A nanobody against a Sphingomonadaceae PD-(D/E)XK endonuclease-like protein

This site poses a mixed chemical problem. Its helices present aromatic and aliphatic side chains beside glutamates and a lysine, so a binder must cover greasy surface without stranding charges. All structures and binding outcomes here are computed predictions, with no measurements behind them.

Target, a PD-(D/E)XK endonuclease-like domain-containing protein: MKHAPLRGAVFHAILRDCLEAQRPPKETEIQLIACKIWQDSFAAITHKNWHDLVPDGEEYEYTINAARMAFGLHTTNTAA

Starting nanobody: QVQLQESGGGLVQAGGSLRLSCAASGSTSSIVFTGWYRQAPGKEREFVAGIFRKGGTYYADSVKGRFTISRDNAKNTVYLQMNSLKPEDTAVYYCAVFIFGGSSSSSSPGGFYNYWGQGTQVTVSS

Backbone model:
């Protein structure tokens, strides 16, 4: 049985708050969404939780950038 | 826009081998992860194997030691070598790519894109 994704509701709540306050998302809000993206996408595959990831590693970088892009923010450069 | 084409499925006897291919075309430079998934009749789709852009590979426990994922960047193609096949491996195999930071209009939760192939049937007879 598949439920509607709970991370969608949290994301939309953050978006609503940002729009009403005319502010960008806080770093803590970006981190929360990155955590949900990682846990839903790769945690079971990799056996790693969001907080286990090395912040300069590719897995963290792709996921935090996905969270930023979900809010329409500029991504950081990830030179190889 | 990314298009995926799986190939290499078929009928094989238990103990045999197959190699699946997932050829990607279009805007492939944004792909950060390519994965193989499978769905047997009456079951939910499950992860099989995947490879990150910088080469990290991951496998479902049920296929470790038997399946190997690899990538040929020149051909934009990801391969799944399946050895020692069992009847339990019978399924439709799907290739998927994950592109972080794509359009939020997709139905993918959390505002990222993924693209799926149409699937290739693998049937392992006992």
């Amino acid at each position: 049985m598949k439920h509607a994704p709970l991370r969608g509701a949290v994301f939309h709540a953050i978006l609503r708050d940002c729009l009403e306050a005319q502010r960008p998302p806080k770093e803590t809000e970006i981190q929360l969404i990155a955590c949900k993206i990682w846990q839903d996408s790769f945690a079971a595959i990799t056996h790693k939780n969001w907080h286990d990831l090395v912040p300069d590693g590719e897995e963290y970088e792709y996921t935090i950038n996905a969270a930023r892009m979900a809010f329409g923010l500029h991504t950081t450069n990830t030179a190889a | 826009q990314v298009q995926l084409q799986e190939s290499g499925g078929g009928l094989v006897q238990a103990g045999g081998s197959l190699r699946l291919s997932c050829a990607a075309s279009g805007s492939t430079s944004s792909i950060v992860f390519t994965g193989w998934y499978r769905q047997a009749p009456g079951k939910e789709r499950e992860f099989v194997a995947g490879i990150f852009r910088k080469g990290g590979t991951y496998y479902a426990d049920s296929v470790k030691g038997r399946f190997t994922i690899s990538r040929d960047n020149a051909k934009n193609t990801v391969y799944l070598q399946m050895n020692s096949l069992k009847p339990e491996d019978t399924a439709v195999y799907y290739c998927a790519v994950f592109i972080f930071g794509g359009s939020s209009s997709s139905s993918s939760p959390g505002g990222f894109y993924n693209y799926w192939g149409q699937g290739t049937q693998v049937t392992v007879s006992s």

Numbering is sequential along each chain, rather than by an antibody scheme. Every mutation is in the binder and is made on the best design so far.

Step 1. F33R, K54H, G110I and F112W span all three CDRs. F33 rests on target F42, K54 on target E58 and F112 on target S41, while G110 grazes target I37 and A70. For this binder, the set is predicted to hinder binding. No reliable pose emerges; burying arginine against a phenyl ring is one possible cost.

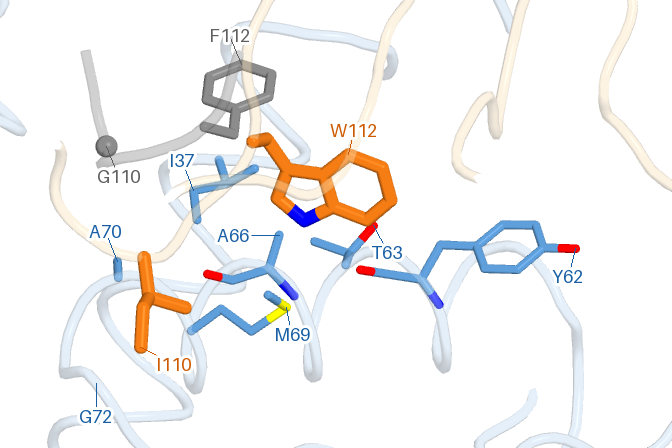
F112W and G110I overlaid on the earlier pose near target I37, Y62 and A66, with old side chains gray, new ones orange and target residues blue. Dashes in these pictures mark polar contacts in a single prediction; the text goes by what most predictions agree on, which may be fewer bonds.

Step 2. R53F replaces a CDR2 arginine that lies against target Y62 and hydrogen-bonds to it. Carrying R53F, the binder probably binds about as well as the starting design. F53 keeps the packing without the hydrogen bond, which suggests that bond is dispensable. The pose shifts, bringing binder P109 onto target F11 and binder F112 off target S41. The mutation is not kept.

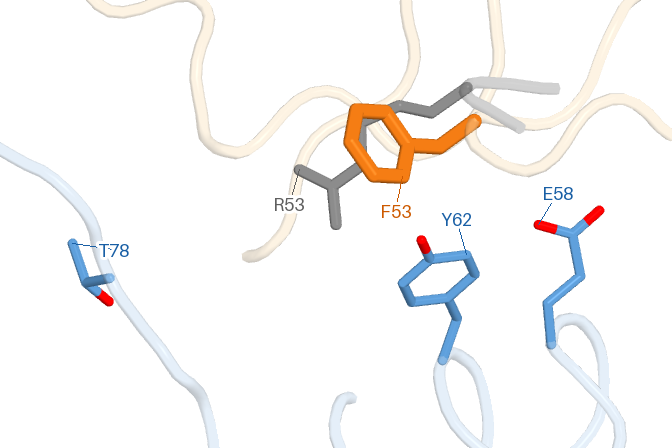
R53F with target E58, Y62 and T78.

Step 3. V32Y and F100Y alter two residues that touch target Y62, with F100 also covering target A66. As far as predicted binding goes, the pair is detrimental. The complex cannot be modelled confidently. Two larger side chains may crowd Y62, though neither is tested alone.

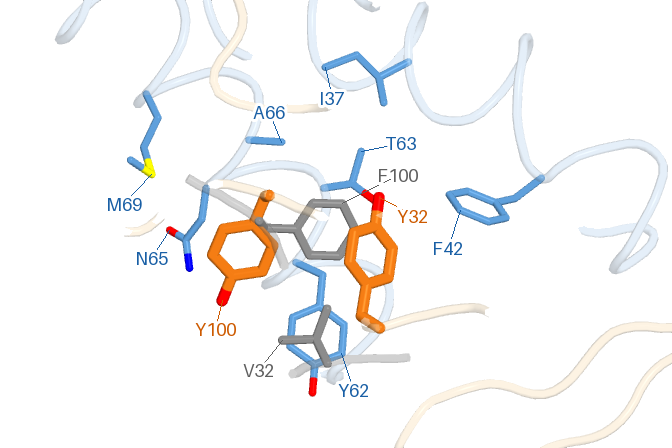
F100Y and V32Y with target Y62, N65 and A66.

Step 4. F33I, R53Q, Y58K and S108T come together. F33 contacts target F42, R53 contacts target Y62, and S108 has no steady partner. Y58 rests on target T46 and hydrogen-bonds to target K48 and E59. The mutant should bind less avidly than the starting design. Its placement is uncertain, and a lysine beside target K48 may be unfavorable.

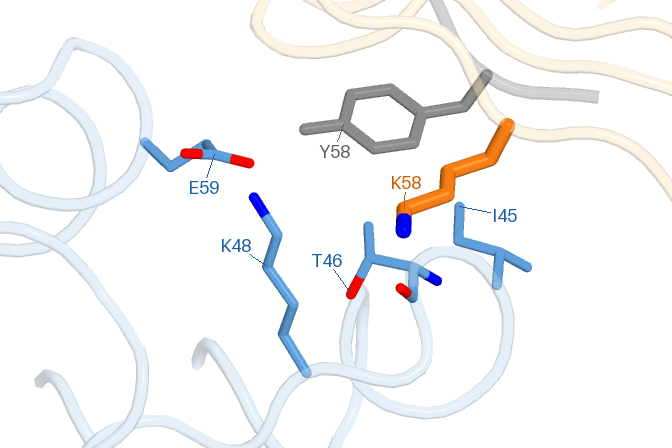
Y58K with target T46, K48 and E59.

Step 5. Consider Y58F with P109V. The first removes the hydroxyl that bonds to target K48 and E59; the second replaces a proline without stable contacts. Predicted affinity is lowered, and no dependable pose remains. The hydroxyl may matter, or proline may help shape CDR3.

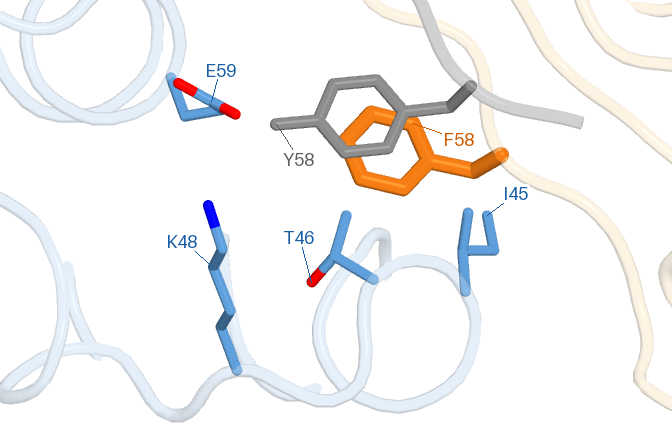
Y58F with target I45, T46, K48 and E59.

Step 6. K54V, F98V, P109E and G110L are combined. K54 meets target E58 through packing and a backbone hydrogen bond, and F98 lies on target F42. P109 has no settled contact, and G110 only brushes the target. In the model, the combination hinders binding. Without a credible pose, lost cover over F42 and lost charge near E58 are only candidate causes.

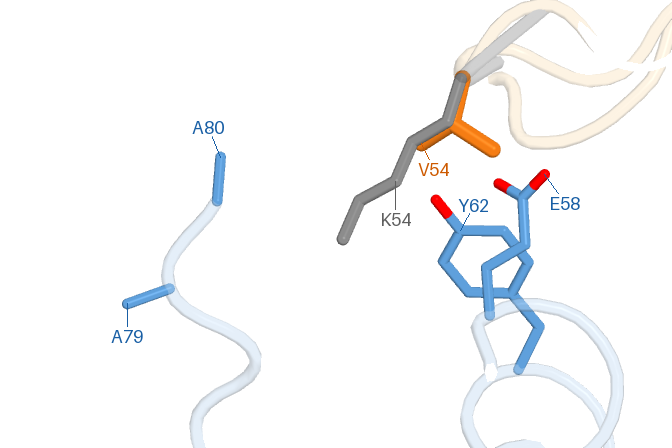
K54V overlaid on the earlier pose, with target E58 and Y62.

Step 7. V32R changes a valine against target Y62, and G111I a glycine with no lasting contact. Carrying both, the nanobody is probably a weaker binder than the starting design. No clear binding mode appears. Arginine may fit poorly at 32, or CDR3 may need glycine's flexibility.

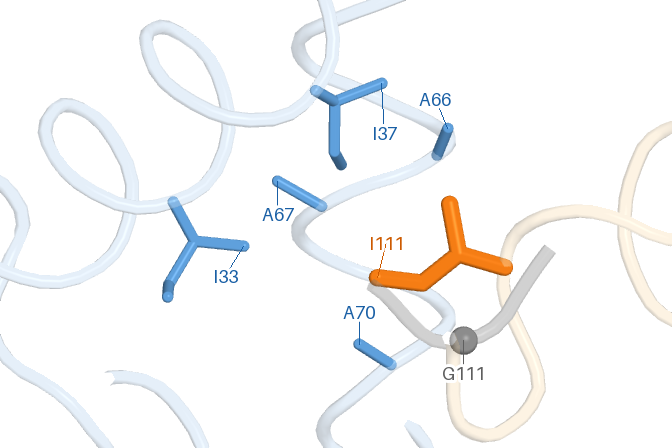
G111I with target I33, I37, A66 and A70.

Step 8. F52H changes the CDR2 ring nestled among target W38, F42, E58 and E59. For predicted binding, this single mutation is detrimental. The model no longer settles on a pose. A smaller, more polar ring probably suits the hydrophobic W38 and F42 surface less well.

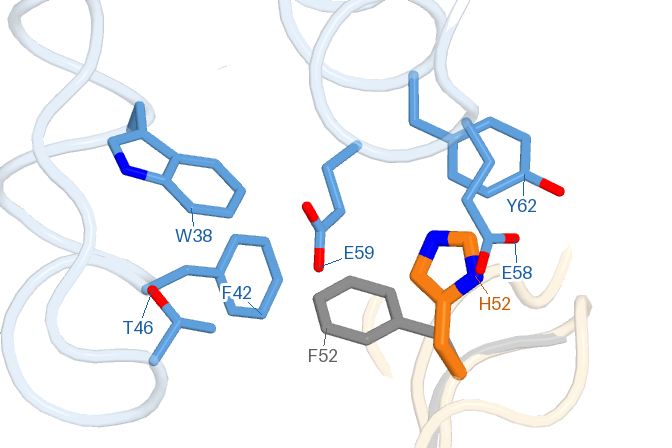
F52H overlaid on the earlier pose, with target W38, F42, E58 and E59.

Step 9. F100N replaces the CDR3 ring on target Y62 and A66 with a small amide. The mutant should bind far more avidly than the starting design. N100 hydrogen-bonds to the backbone of target Y62, suggesting that this spot rewards a polar group, although one bond may not explain so large a gain. F100N is carried forward.

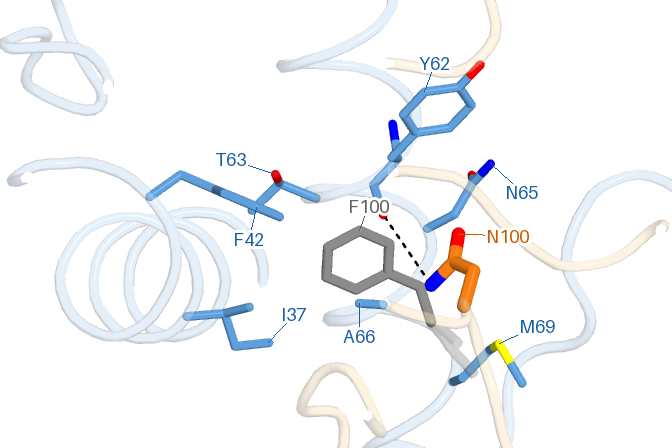
F100N with target Y62, T63, N65 and A66.

Step 10. Consider K54R and G110K. K54 sits against target E58, and G110 skims target I37, A66 and A70. Relative to the best design so far, predicted affinity is raised. R54 retains the E58 contacts and adds a salt bridge to target E61, while K110 only grazes target H3, R7 and A70. Arginine's reach into the acidic patch is the likelier cause, but is not isolated. Both mutations are kept.

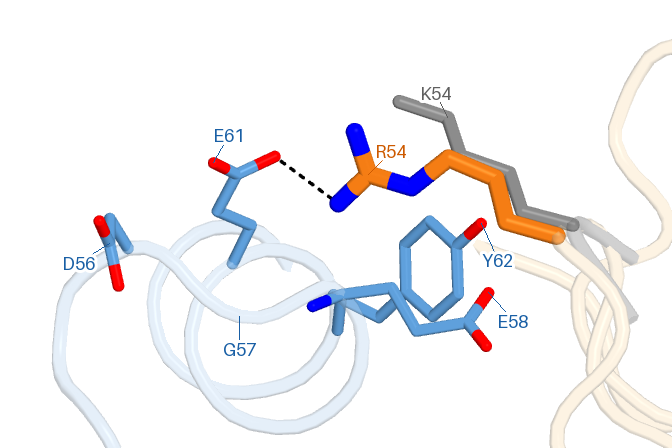
K54R with target E58, E61 and Y62.

Step 11. N100Y, S103P, P109L and K110S all fall in CDR3. N100 bonds to the target Y62 backbone, S103 has no steady partner, and K110 touches the target lightly. P109 now rests on target F11, with a backbone hydrogen bond to target R7. Together, the mutations are predicted to hinder binding severely. Y100 spreads over target Y62, N65, A66 and M69 without a hydrogen bond. L109 meets target F11 and H12 but loses the R7 bond, P103 and S110 hold no contacts, and binder F112 leaves target T63. The lost anchors may outweigh the added packing.

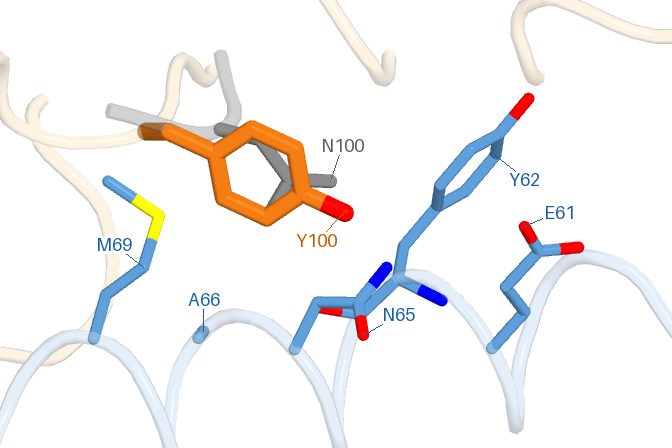
N100Y with target Y62, N65, A66 and M69.

Step 12. R53Y changes a residue on target Y62. F112I changes a ring now enclosed by target I37, S41, F42, Y62, T63 and A66. Carrying both, the binder is probably far weaker than the best design so far. No trustworthy pose results. Since position 53 tolerated a ring in step 2, suspicion falls on isoleucine underfilling the pocket.

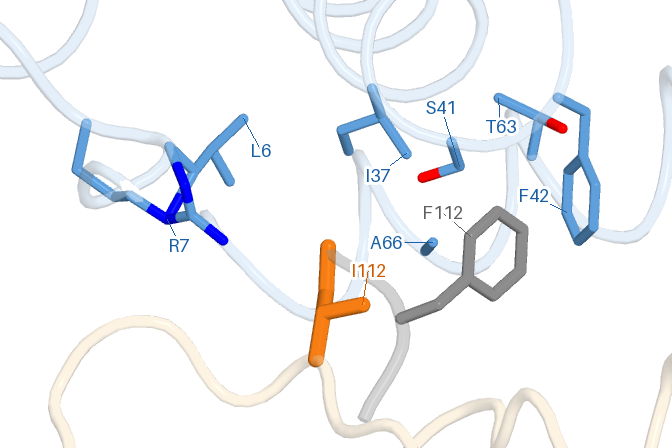
F112I overlaid on the earlier pose, with target I37, S41, F42 and T63.

Step 13. F52Y adds a hydroxyl to the ring among target W38, F42, E58, E59 and Y62, and F112L puts leucine in the pocket by target I37 and T63. For predicted binding, the pair is strongly detrimental. The pose is unresolved. Either site may need phenylalanine's flat, nonpolar shape.

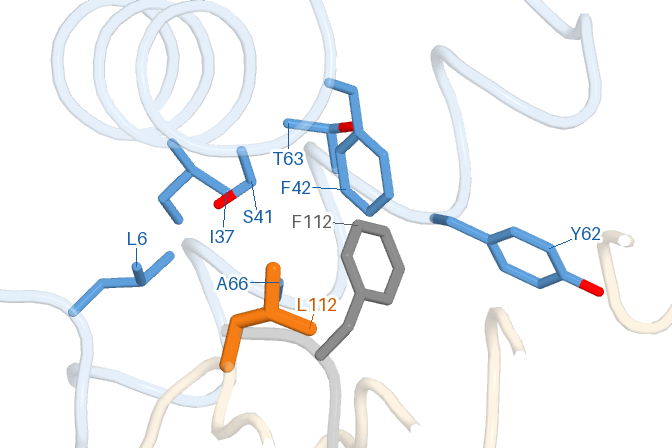
F112L with target I37, F42, Y62 and T63.

Step 14. F33V and F52V shrink two rings touching target F42. They come with G101P, at a glycine brushing target M69, and S108T, at a serine without stable contacts. The mutant should bind far less avidly than the best design so far. No convincing complex forms, plausibly because valines leave F42 poorly covered.

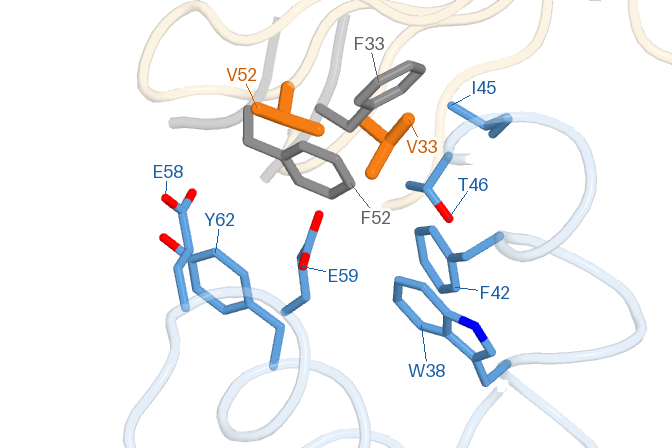
F52V and F33V with target W38, F42 and I45.

Step 15. Consider R54I, G56K, F98D and G102F. R54 pairs with target E61, the R54 and G56 backbones bond to target E58, F98 lies on target F42, and G102 has no regular partner. Predicted affinity is sharply lowered, with no secure pose. Losing the salt bridge and placing aspartate against F42 could both contribute.

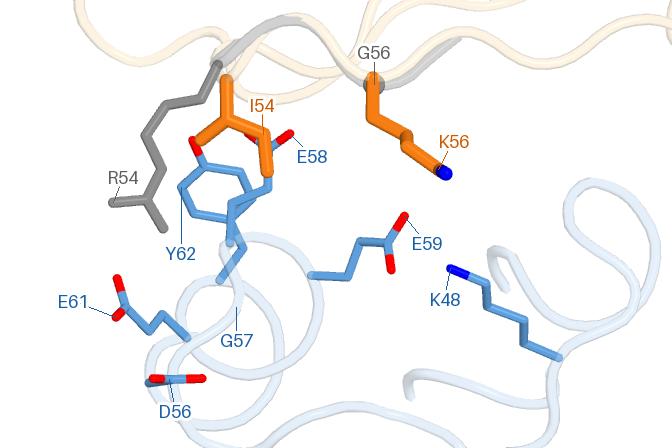
R54I and G56K overlaid on the earlier pose, with target E58, E59 and E61.

Step 16. G56T, N100Y, S108A and N114P are combined. G56 bonds through its backbone to target E58, N100 bonds to the target Y62 backbone, and S108 and N114 lack steady contacts. For this binder, the set is predicted to help binding. T56 adds a side-chain hydrogen bond to E58. Y100 covers target Y62, N65, A66 and M69, this time hydrogen-bonding to N65. A108 and P114 make no stable contact. As the pose shifts, the binder's R53 and G55 backbones engage E58, its F33 reaches target I45, and its F112 leaves target S41. The extra hydrogen bonds plausibly help, but no mutation is isolated. All four are kept.

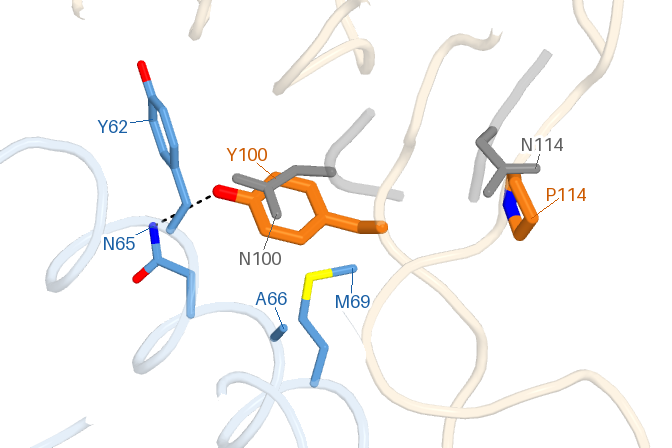
N100Y and N114P with target Y62, N65, A66 and M69.

The overall best design carries K54R, G56T, F100Y, S108A, G110K and N114P. Its modelled interface is confident, and it is predicted to bind far better than the start.

Final sequence: QVQLQESGGGLVQAGGSLRLSCAASGSTSSIVFTGWYRQAPGKEREFVAGIFRRGTTYYADSVKGRFTISRDNAKNTVYLQMNSLKPEDTAVYYCAVFIYGGSSSSSAPKGFYPYWGQGTQVTVSS

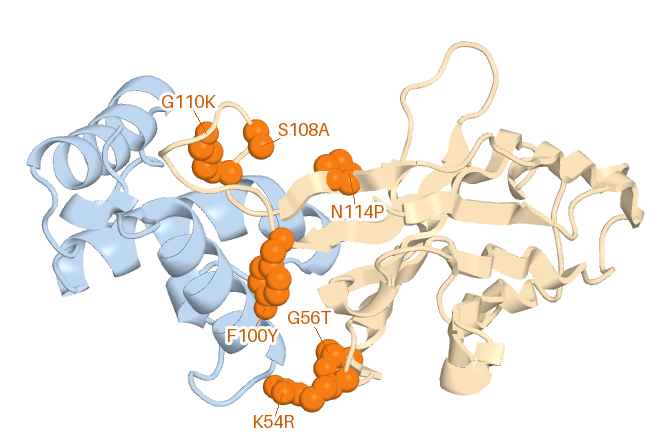
The final complex, with the target pale blue, the binder pale orange and side chains that differ from the start as orange spheres.

The predictions favor an aromatic core: binder F33, F52 and F98 around target F42, and binder F112 among target I37, Y62, T63 and A66. At the acidic edge, they favor CDR2 backbone bonds to target E58, joined by T56, with R54 reaching target E61 and Y58 bonding to target K48 and E59. Position 100 appears to want a side chain that forms a hydrogen bond: asparagine helps on its own, whereas tyrosine appears in an improved design only when it bonds to target N65. Position 53 tolerates phenylalanine as well as arginine.

The predictions disfavor shrinking the core rings or making them polar, enlarging V32, and removing the Y58 hydroxyl. Of these, only F52H is tested alone, so the other cautions are less certain.